Interviewer: What chemical problem does this site pose?

Designer: The target, a TrmB family transcriptional regulator from the DPANN group, mixes exposed hydrophobic side chains with arginines and lysines. Our antibody Fv has to cover greasy surface while accommodating positive charge. Every structure and outcome here is computed, with no experiment behind it.

Interviewer: The target sequence is: MSLNPYERAILSVLLNSRRSLTTGEIAERSRISWNTAEKYLKYLMERGWVKRSQWGSRYYWKAIVKHRY

The starting Fv, numbered sequentially along each chain, is: VH: QVQLVQSGAEVKKPGASVKVSCKASGYTFTDYNMHWVRQAPGQGLEWMGTIFPQFGITNYAQKFQGRVSMTRDTSTSTVYMELSSLRYEDTAVYYCARQDEYDDDDDFFEYYFGLVYWGQGTLVTVSS VL: QSVLTQPASVSGSPGQSITISCTGTSSDFGSDDYVSWYQQHPGKAPKLMIYEVSKRPSGVSSRFSGSKSGNTASLTISGLQAEDEADYYCFSQGYEGTSVFGGGTKLTVL

In silico complex, binder last:
């Protein structure tokens, strides 16, 4: 399995963060648009590399490092 | 048990490059970030960067940007740190250290890590 | 680049309590950053003593405690013993993808 450049940038941001981040924070730190960040976060979530939780009106995202349970 | 075994000591001339290896065992190699930390003689610890072995995603300290390259080989459970354009100041013991994370579903917003498992260190001497 | 400031040395007598400070000097080290502390004896790899500001790993004496207020973290060692003589480093797990060690503090037990 390979990651495209957007997915690598997003995962790099999340893996280097001690806390979960909003879609906006990820977009800003990855230097991509909010819509691009949301698109590729959903793709990463479908493949099990990120998870999200909702707090109020915003989604927060965290990288998943341990895949095999 | 978890072990990190590093390659042996190296002597290099200024301007050369060095590549230090860190072979991991006793755990699922791709599940944990690996850090590189160095310590010059009589000096403090200096964080160099991290690698996530699953995808080879790296993050380097700004000081080392452009001179450091961290890679891995998942088939041998080994990470590598290569430092180029060596200077006398790069004389140091280089450590690999495994990140130990707690991912608690009850605390989605924050998590912690510690550098719990360390390699034995690799002395790199830069000398004429 | 970010540097965590620690005193170069501290000393104490057996049985006393001492505190080692760790203060951030950049915008990458703020009140929300988690801090860990490492002990290093000569010729040995560092050992994790405190993580997540104040938590102790299994096997670390309750004589070691940590706290943080604003941009300053503290490691406190109570009941000082000769074996506590070592170098101590704080380590920041910053939100911005930057990790950094403090300059280190040499603890001497008199």

Does heavy-chain F108L with light-chain G97Y leave affinity intact?

Designer: Yes, predicted affinity is about the same, and the working design stays. Leucine keeps target K51 and K62 but loses the ring's wider reach, including S20 and Y60. Tyrosine rests against target N16, replacing glycine's backbone hydrogen bond. The contacts don't explain why these losses cost so little.

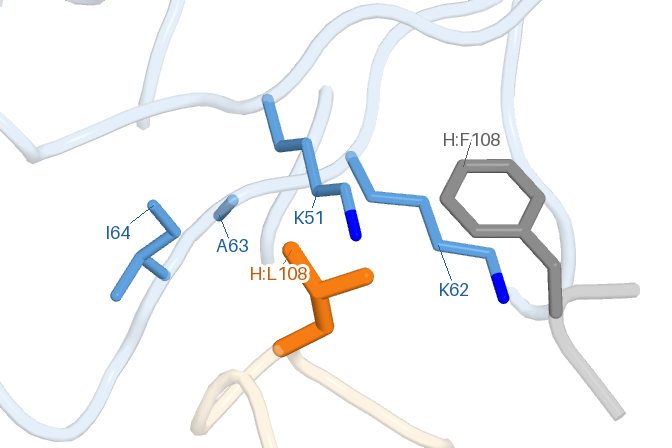
Heavy-chain F108L near target K51 and K62, with the old side chain overlaid in gray, the new one orange and target residues blue. Dashes in these pictures mark polar contacts in a single prediction; a bond that most other predictions lack is treated as absent in the text.

Interviewer: Summarise the binding consequence of heavy-chain F52W.

Designer: Enhanced binding is predicted, and this becomes the working design. In CDR-H2, phenylalanine touched target L15 and V65. Tryptophan keeps V65 and exchanges L15 for L11, W49 and A63. The larger ring probably fills this hydrophobic patch more completely.

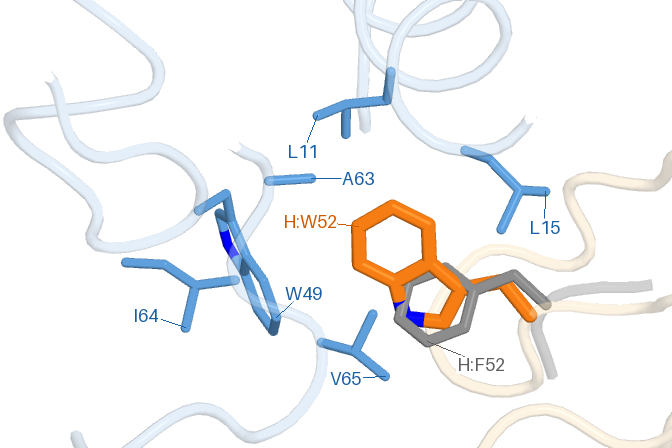
Heavy-chain F52W among target L11, L15, W49, A63 and V65.

Interviewer: Characterise the effect of heavy-chain I57Y/D105E with light-chain G97V.

Designer: Strongly unfavourable: predicted binding falls sharply, and the complex cannot be placed reliably. Heavy-chain I57 lay along the target helix at R8, L11, S12 and L15, while the other positions only grazed the target. Tyrosine may fit that surface badly, but its effect isn't isolated.

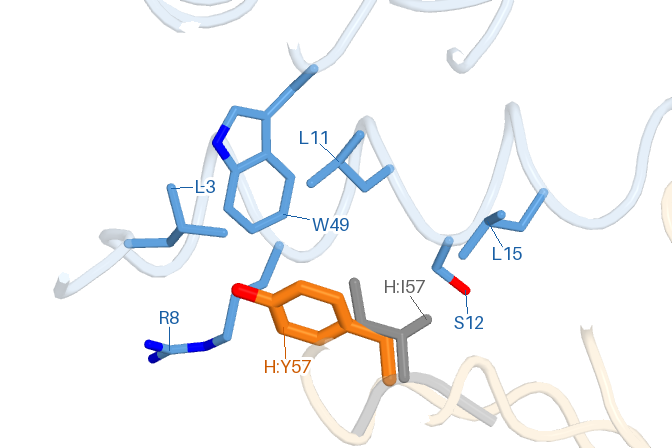
Heavy-chain I57Y near target R8, L11, S12 and L15.

Interviewer: Is heavy-chain F109N a better binder than the working design?

Designer: No, they're predicted to be on par, so we keep phenylalanine. This CDR-H3 residue met target W55 and Y60 and made a backbone hydrogen bond with S20. Asparagine only brushes target R18, R19 and S20, suggesting that the aromatic contact is dispensable.

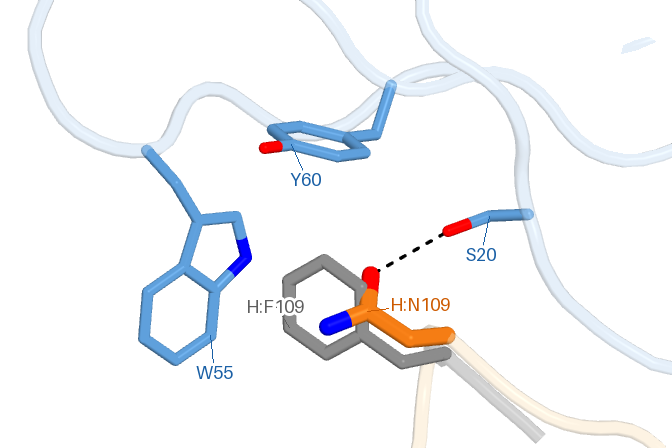
Heavy-chain F109N with target S20, W55 and Y60.

Interviewer: Does affinity survive light-chain D33E/Y34F?

Designer: Yes, it is essentially unchanged in the prediction, and neither mutation is kept. Neither CDR-L1 position had a stable contact. The longer glutamate now forms a salt bridge with target R18, as does light-chain D32, while phenylalanine stays unengaged. Exposed salt bridges may barely repay the water they displace.

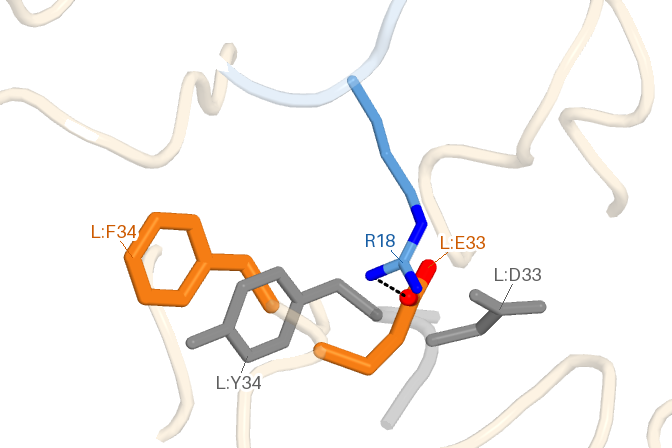
Light-chain D33E/Y34F beside target R18.

Interviewer: What is the consequence of heavy-chain F55Y with light-chain Q93K/Y95E?

Designer: Greatly reduced predicted binding, with no dependable pose. Heavy-chain F55 sat against target M1, L3, L11 and W49. Light-chain Y95 hydrogen-bonded to target R19, and light-chain Q93 skimmed target R18. Separate parts of the interface change together, so no single mutation can be blamed.

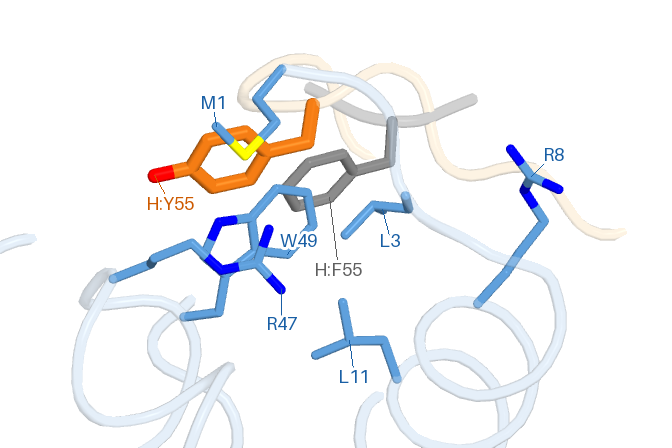
Heavy-chain F55Y near target M1, L3, L11 and W49.

Interviewer: How would you characterise heavy-chain I57S with light-chain G97S?

Designer: Very unfavourable: modelled binding suffers badly and the docking becomes uncertain. Serine is too small and polar to replace isoleucine's cover of target L11 and L15. That is a plausible cause, although the light-chain glycine near target N16 changes too.

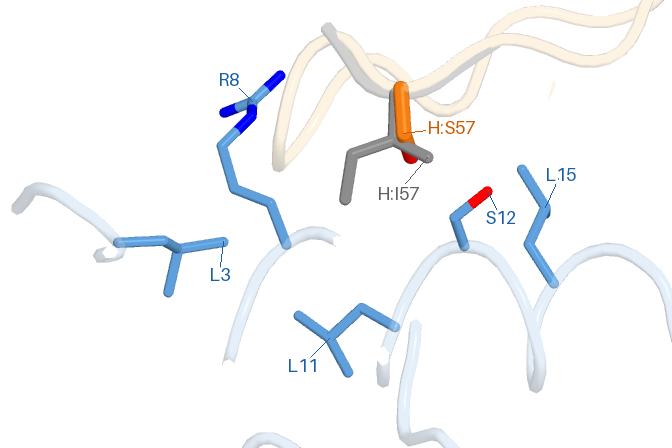
Heavy-chain I57S, laid onto the earlier pose, near target R8, L11, S12 and L15.

Interviewer: Does heavy-chain D31L/F109L with light-chain G94D beat the working design?

Designer: No, it's predicted to be a poorer binder. Heavy-chain L31 still touches target K66, but heavy-chain L109 loses target S20, W55 and Y60. Light-chain D94 loses glycine's faint contact with target R18, and light-chain E96 loses its salt bridge to target R29. Since asparagine was tolerated at 109, losing that ring seems an insufficient explanation.

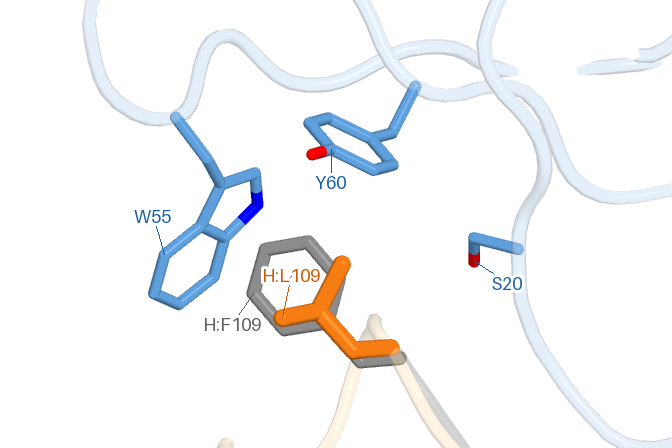
Heavy-chain F109L with target S20, W55 and Y60.

Interviewer: Is affinity preserved by heavy-chain I57P/D105G with light-chain G97L?

Designer: No, predicted affinity drops steeply, leaving no trustworthy pose. Proline could distort CDR-H2 against the target helix, and glycine removes an acid near target K51. Every mutant at heavy-chain 57 so far also alters light-chain G97. Tyrosine was tolerated at 97 earlier, so I suspect the lost isoleucine, without proof.

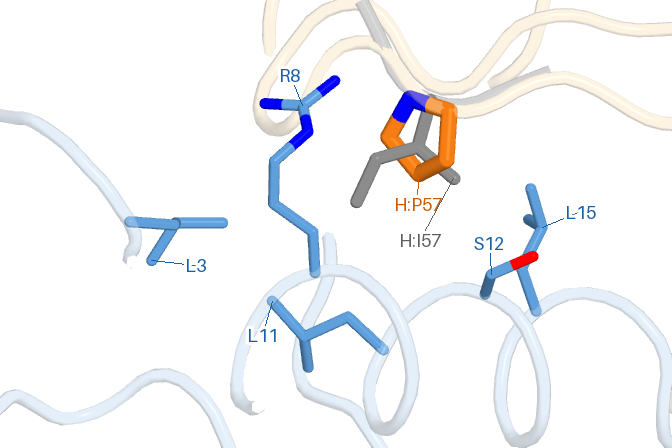
Heavy-chain I57P, laid onto the earlier pose, near target R8, L11, S12 and L15.

Interviewer: Sum up what heavy-chain F55R does to binding.

Designer: Binding is predicted to be much weaker, with no credible placement, and here the mutation stands alone. Arginine replaces a ring nestled among target M1, L3, L11 and W49. A positive charge probably suits that greasy patch poorly, especially beside target R8.

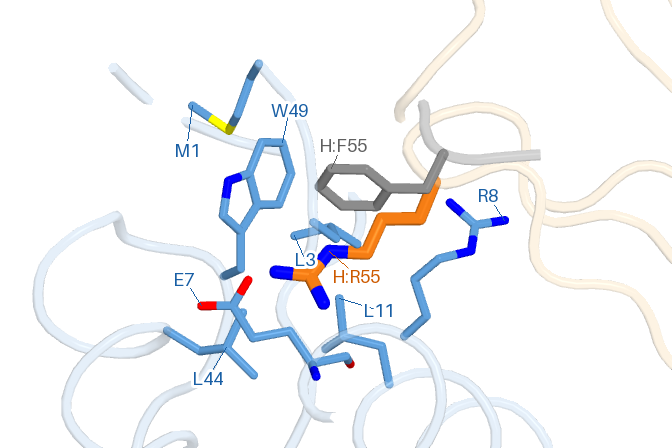
Heavy-chain F55R, laid onto the earlier pose, near target M1, L3, R8, L11 and W49.

Interviewer: Describe the effect of light-chain Y34F/Y95T.

Designer: Neutral: computed binding hardly moves, and the working design stays. Position 34 remains unengaged. In CDR-L3, threonine gives up tyrosine's packing and hydrogen bond with target R19 but makes a backbone hydrogen bond with R18, apparently an even trade.

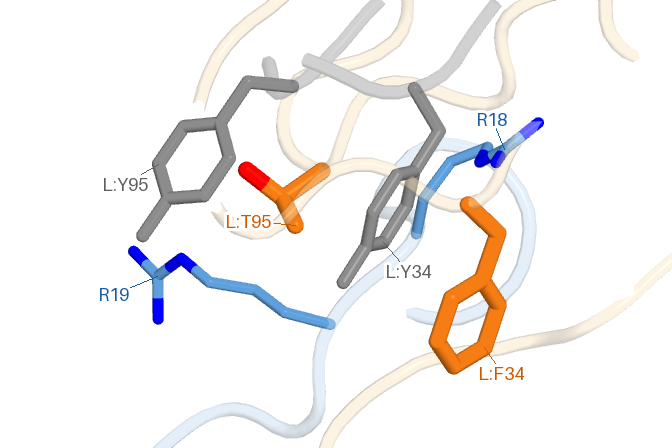
Light-chain Y34F/Y95T near target R18 and R19.

Interviewer: Is heavy-chain T30I/E101L/D107H the better binder?

Designer: No, the prediction makes it poorer. Leucine gains contact with target K66, but isoleucine and histidine lose marginal contacts with target V65 and K62, respectively. Heavy-chain N59 also loses its hydrogen bond to target N16, though others form nearby. Removing acids facing a basic surface may hurt, but these mutations aren't separated.

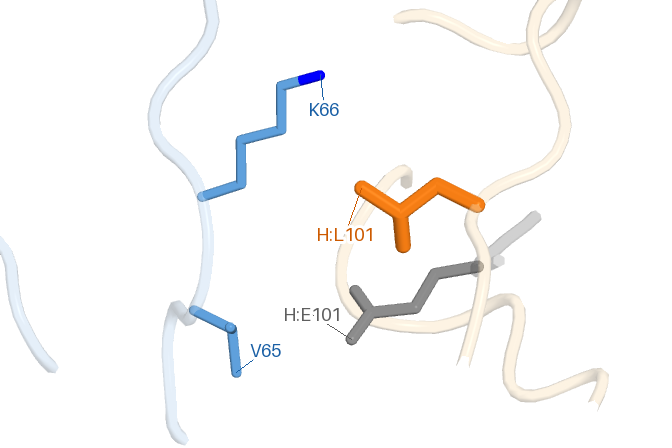
Heavy-chain E101L near target V65 and K66.

Interviewer: Does heavy-chain F55I with light-chain G94R/Y95K leave affinity intact?

Designer: No, expected affinity plunges and the pose is unresolved. Isoleucine lacks the flat ring that met target W49, while the light-chain mutations put positive charges near target R18 and R19. Poorer packing, repulsion or both could be responsible.

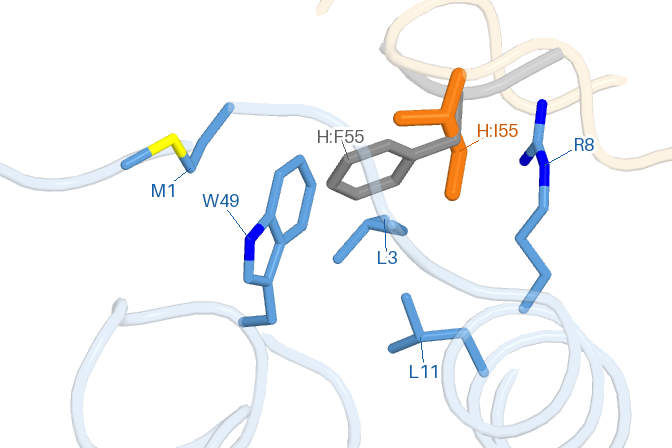
Heavy-chain F55I near target M1, L3, L11 and W49.

Interviewer: Summarise the consequence of heavy-chain E110R/Y112W.

Designer: Predicted binding is enhanced, and both mutations enter the working design. Glutamate only skimmed target R18, R19 and K62. Arginine hydrogen-bonds to the backbone of target L14, L15 and S17, and its own backbone pairs with R18. Tryptophan lies against target S17 and R18, where tyrosine had no lasting contact.

A helix end exposes carbonyl oxygens, which may explain why arginine suits this spot despite the surrounding positive charge. The two mutations share the credit.

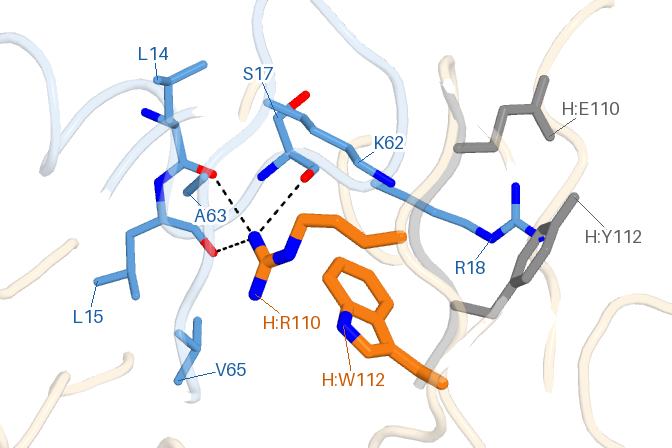
Heavy-chain E110R/Y112W, with the old binder overlaid, near target L14, L15, S17, R18 and K62.

Interviewer: Characterise heavy-chain Q54F/F55Y with light-chain Q93K.

Designer: Favourable: predicted binding improves, and all these mutations are kept. The pose shifts. At heavy-chain 54, glutamine touched target W49, and phenylalanine adds M1 and H67. Heavy-chain Y55 keeps target L11 and W49, gains L15, and hydrogen-bonds to H67 and the backbone of W49 and I64. Light-chain K93 has no stable contact, and heavy-chain W52 leaves target L11 and W49.

Heavy-chain F55Y and light-chain Q93K also appeared in a much poorer mutant, so context seems to matter. The new neighbouring ring, the altered CDR-H3 or the absence of light-chain Y95E could explain the difference.

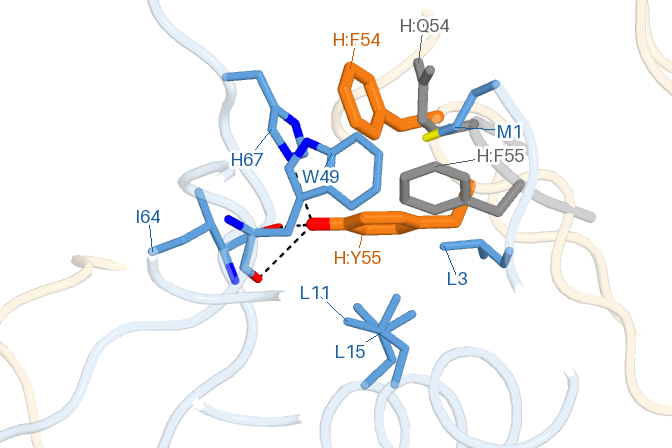
Heavy-chain Q54F/F55Y among target M1, L11, L15, W49, I64 and H67.

Interviewer: Which design comes out best overall?

Designer: The one carrying heavy-chain F52W/Q54F/F55Y/E110R/Y112W and light-chain Q93K. It is predicted to bind far better than the start, with a confidently modelled interface.

Its sequence is: VH: QVQLVQSGAEVKKPGASVKVSCKASGYTFTDYNMHWVRQAPGQGLEWMGTIWPFYGITNYAQKFQGRVSMTRDTSTSTVYMELSSLRYEDTAVYYCARQDEYDDDDDFFRYWFGLVYWGQGTLVTVSS VL: QSVLTQPASVSGSPGQSITISCTGTSSDFGSDDYVSWYQQHPGKAPKLMIYEVSKRPSGVSSRFSGSKSGNTASLTISGLQAEDEADYYCFSKGYEGTSVFGGGTKLTVL

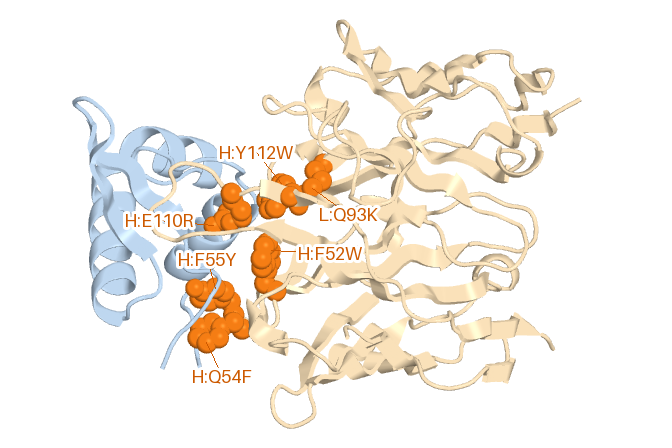
The whole final complex, target pale blue and binder pale orange, with side chains that differ from the start as orange spheres.

Interviewer: What does this target want from a binder?

Designer: The predictions favour aromatic side chains at heavy-chain 52, 54 and 55, covering target M1, L11, L15, W49 and V65, with heavy-chain I57 retained along the helix. They also favour heavy-chain R110 and W112 together, the arginine bonding to target backbone and the tryptophan lying against target N16, S17 and R18. Around these, heavy-chain D103 and D106 pair with target K62 and K51, and light-chain E52 and E96 with target R18 and R31.

Heavy-chain 108 and 109 and light-chain 34 and 95 tolerate some substitution, and extra salt bridges to target R18 bring no evident gain. The clearest thing to avoid is arginine at heavy-chain 55. Less certainly, the predictions argue against replacing heavy-chain I57, stripping acids from CDR-H3 indiscriminately, or putting positive charges at light-chain 94 and 95, facing the target's arginines.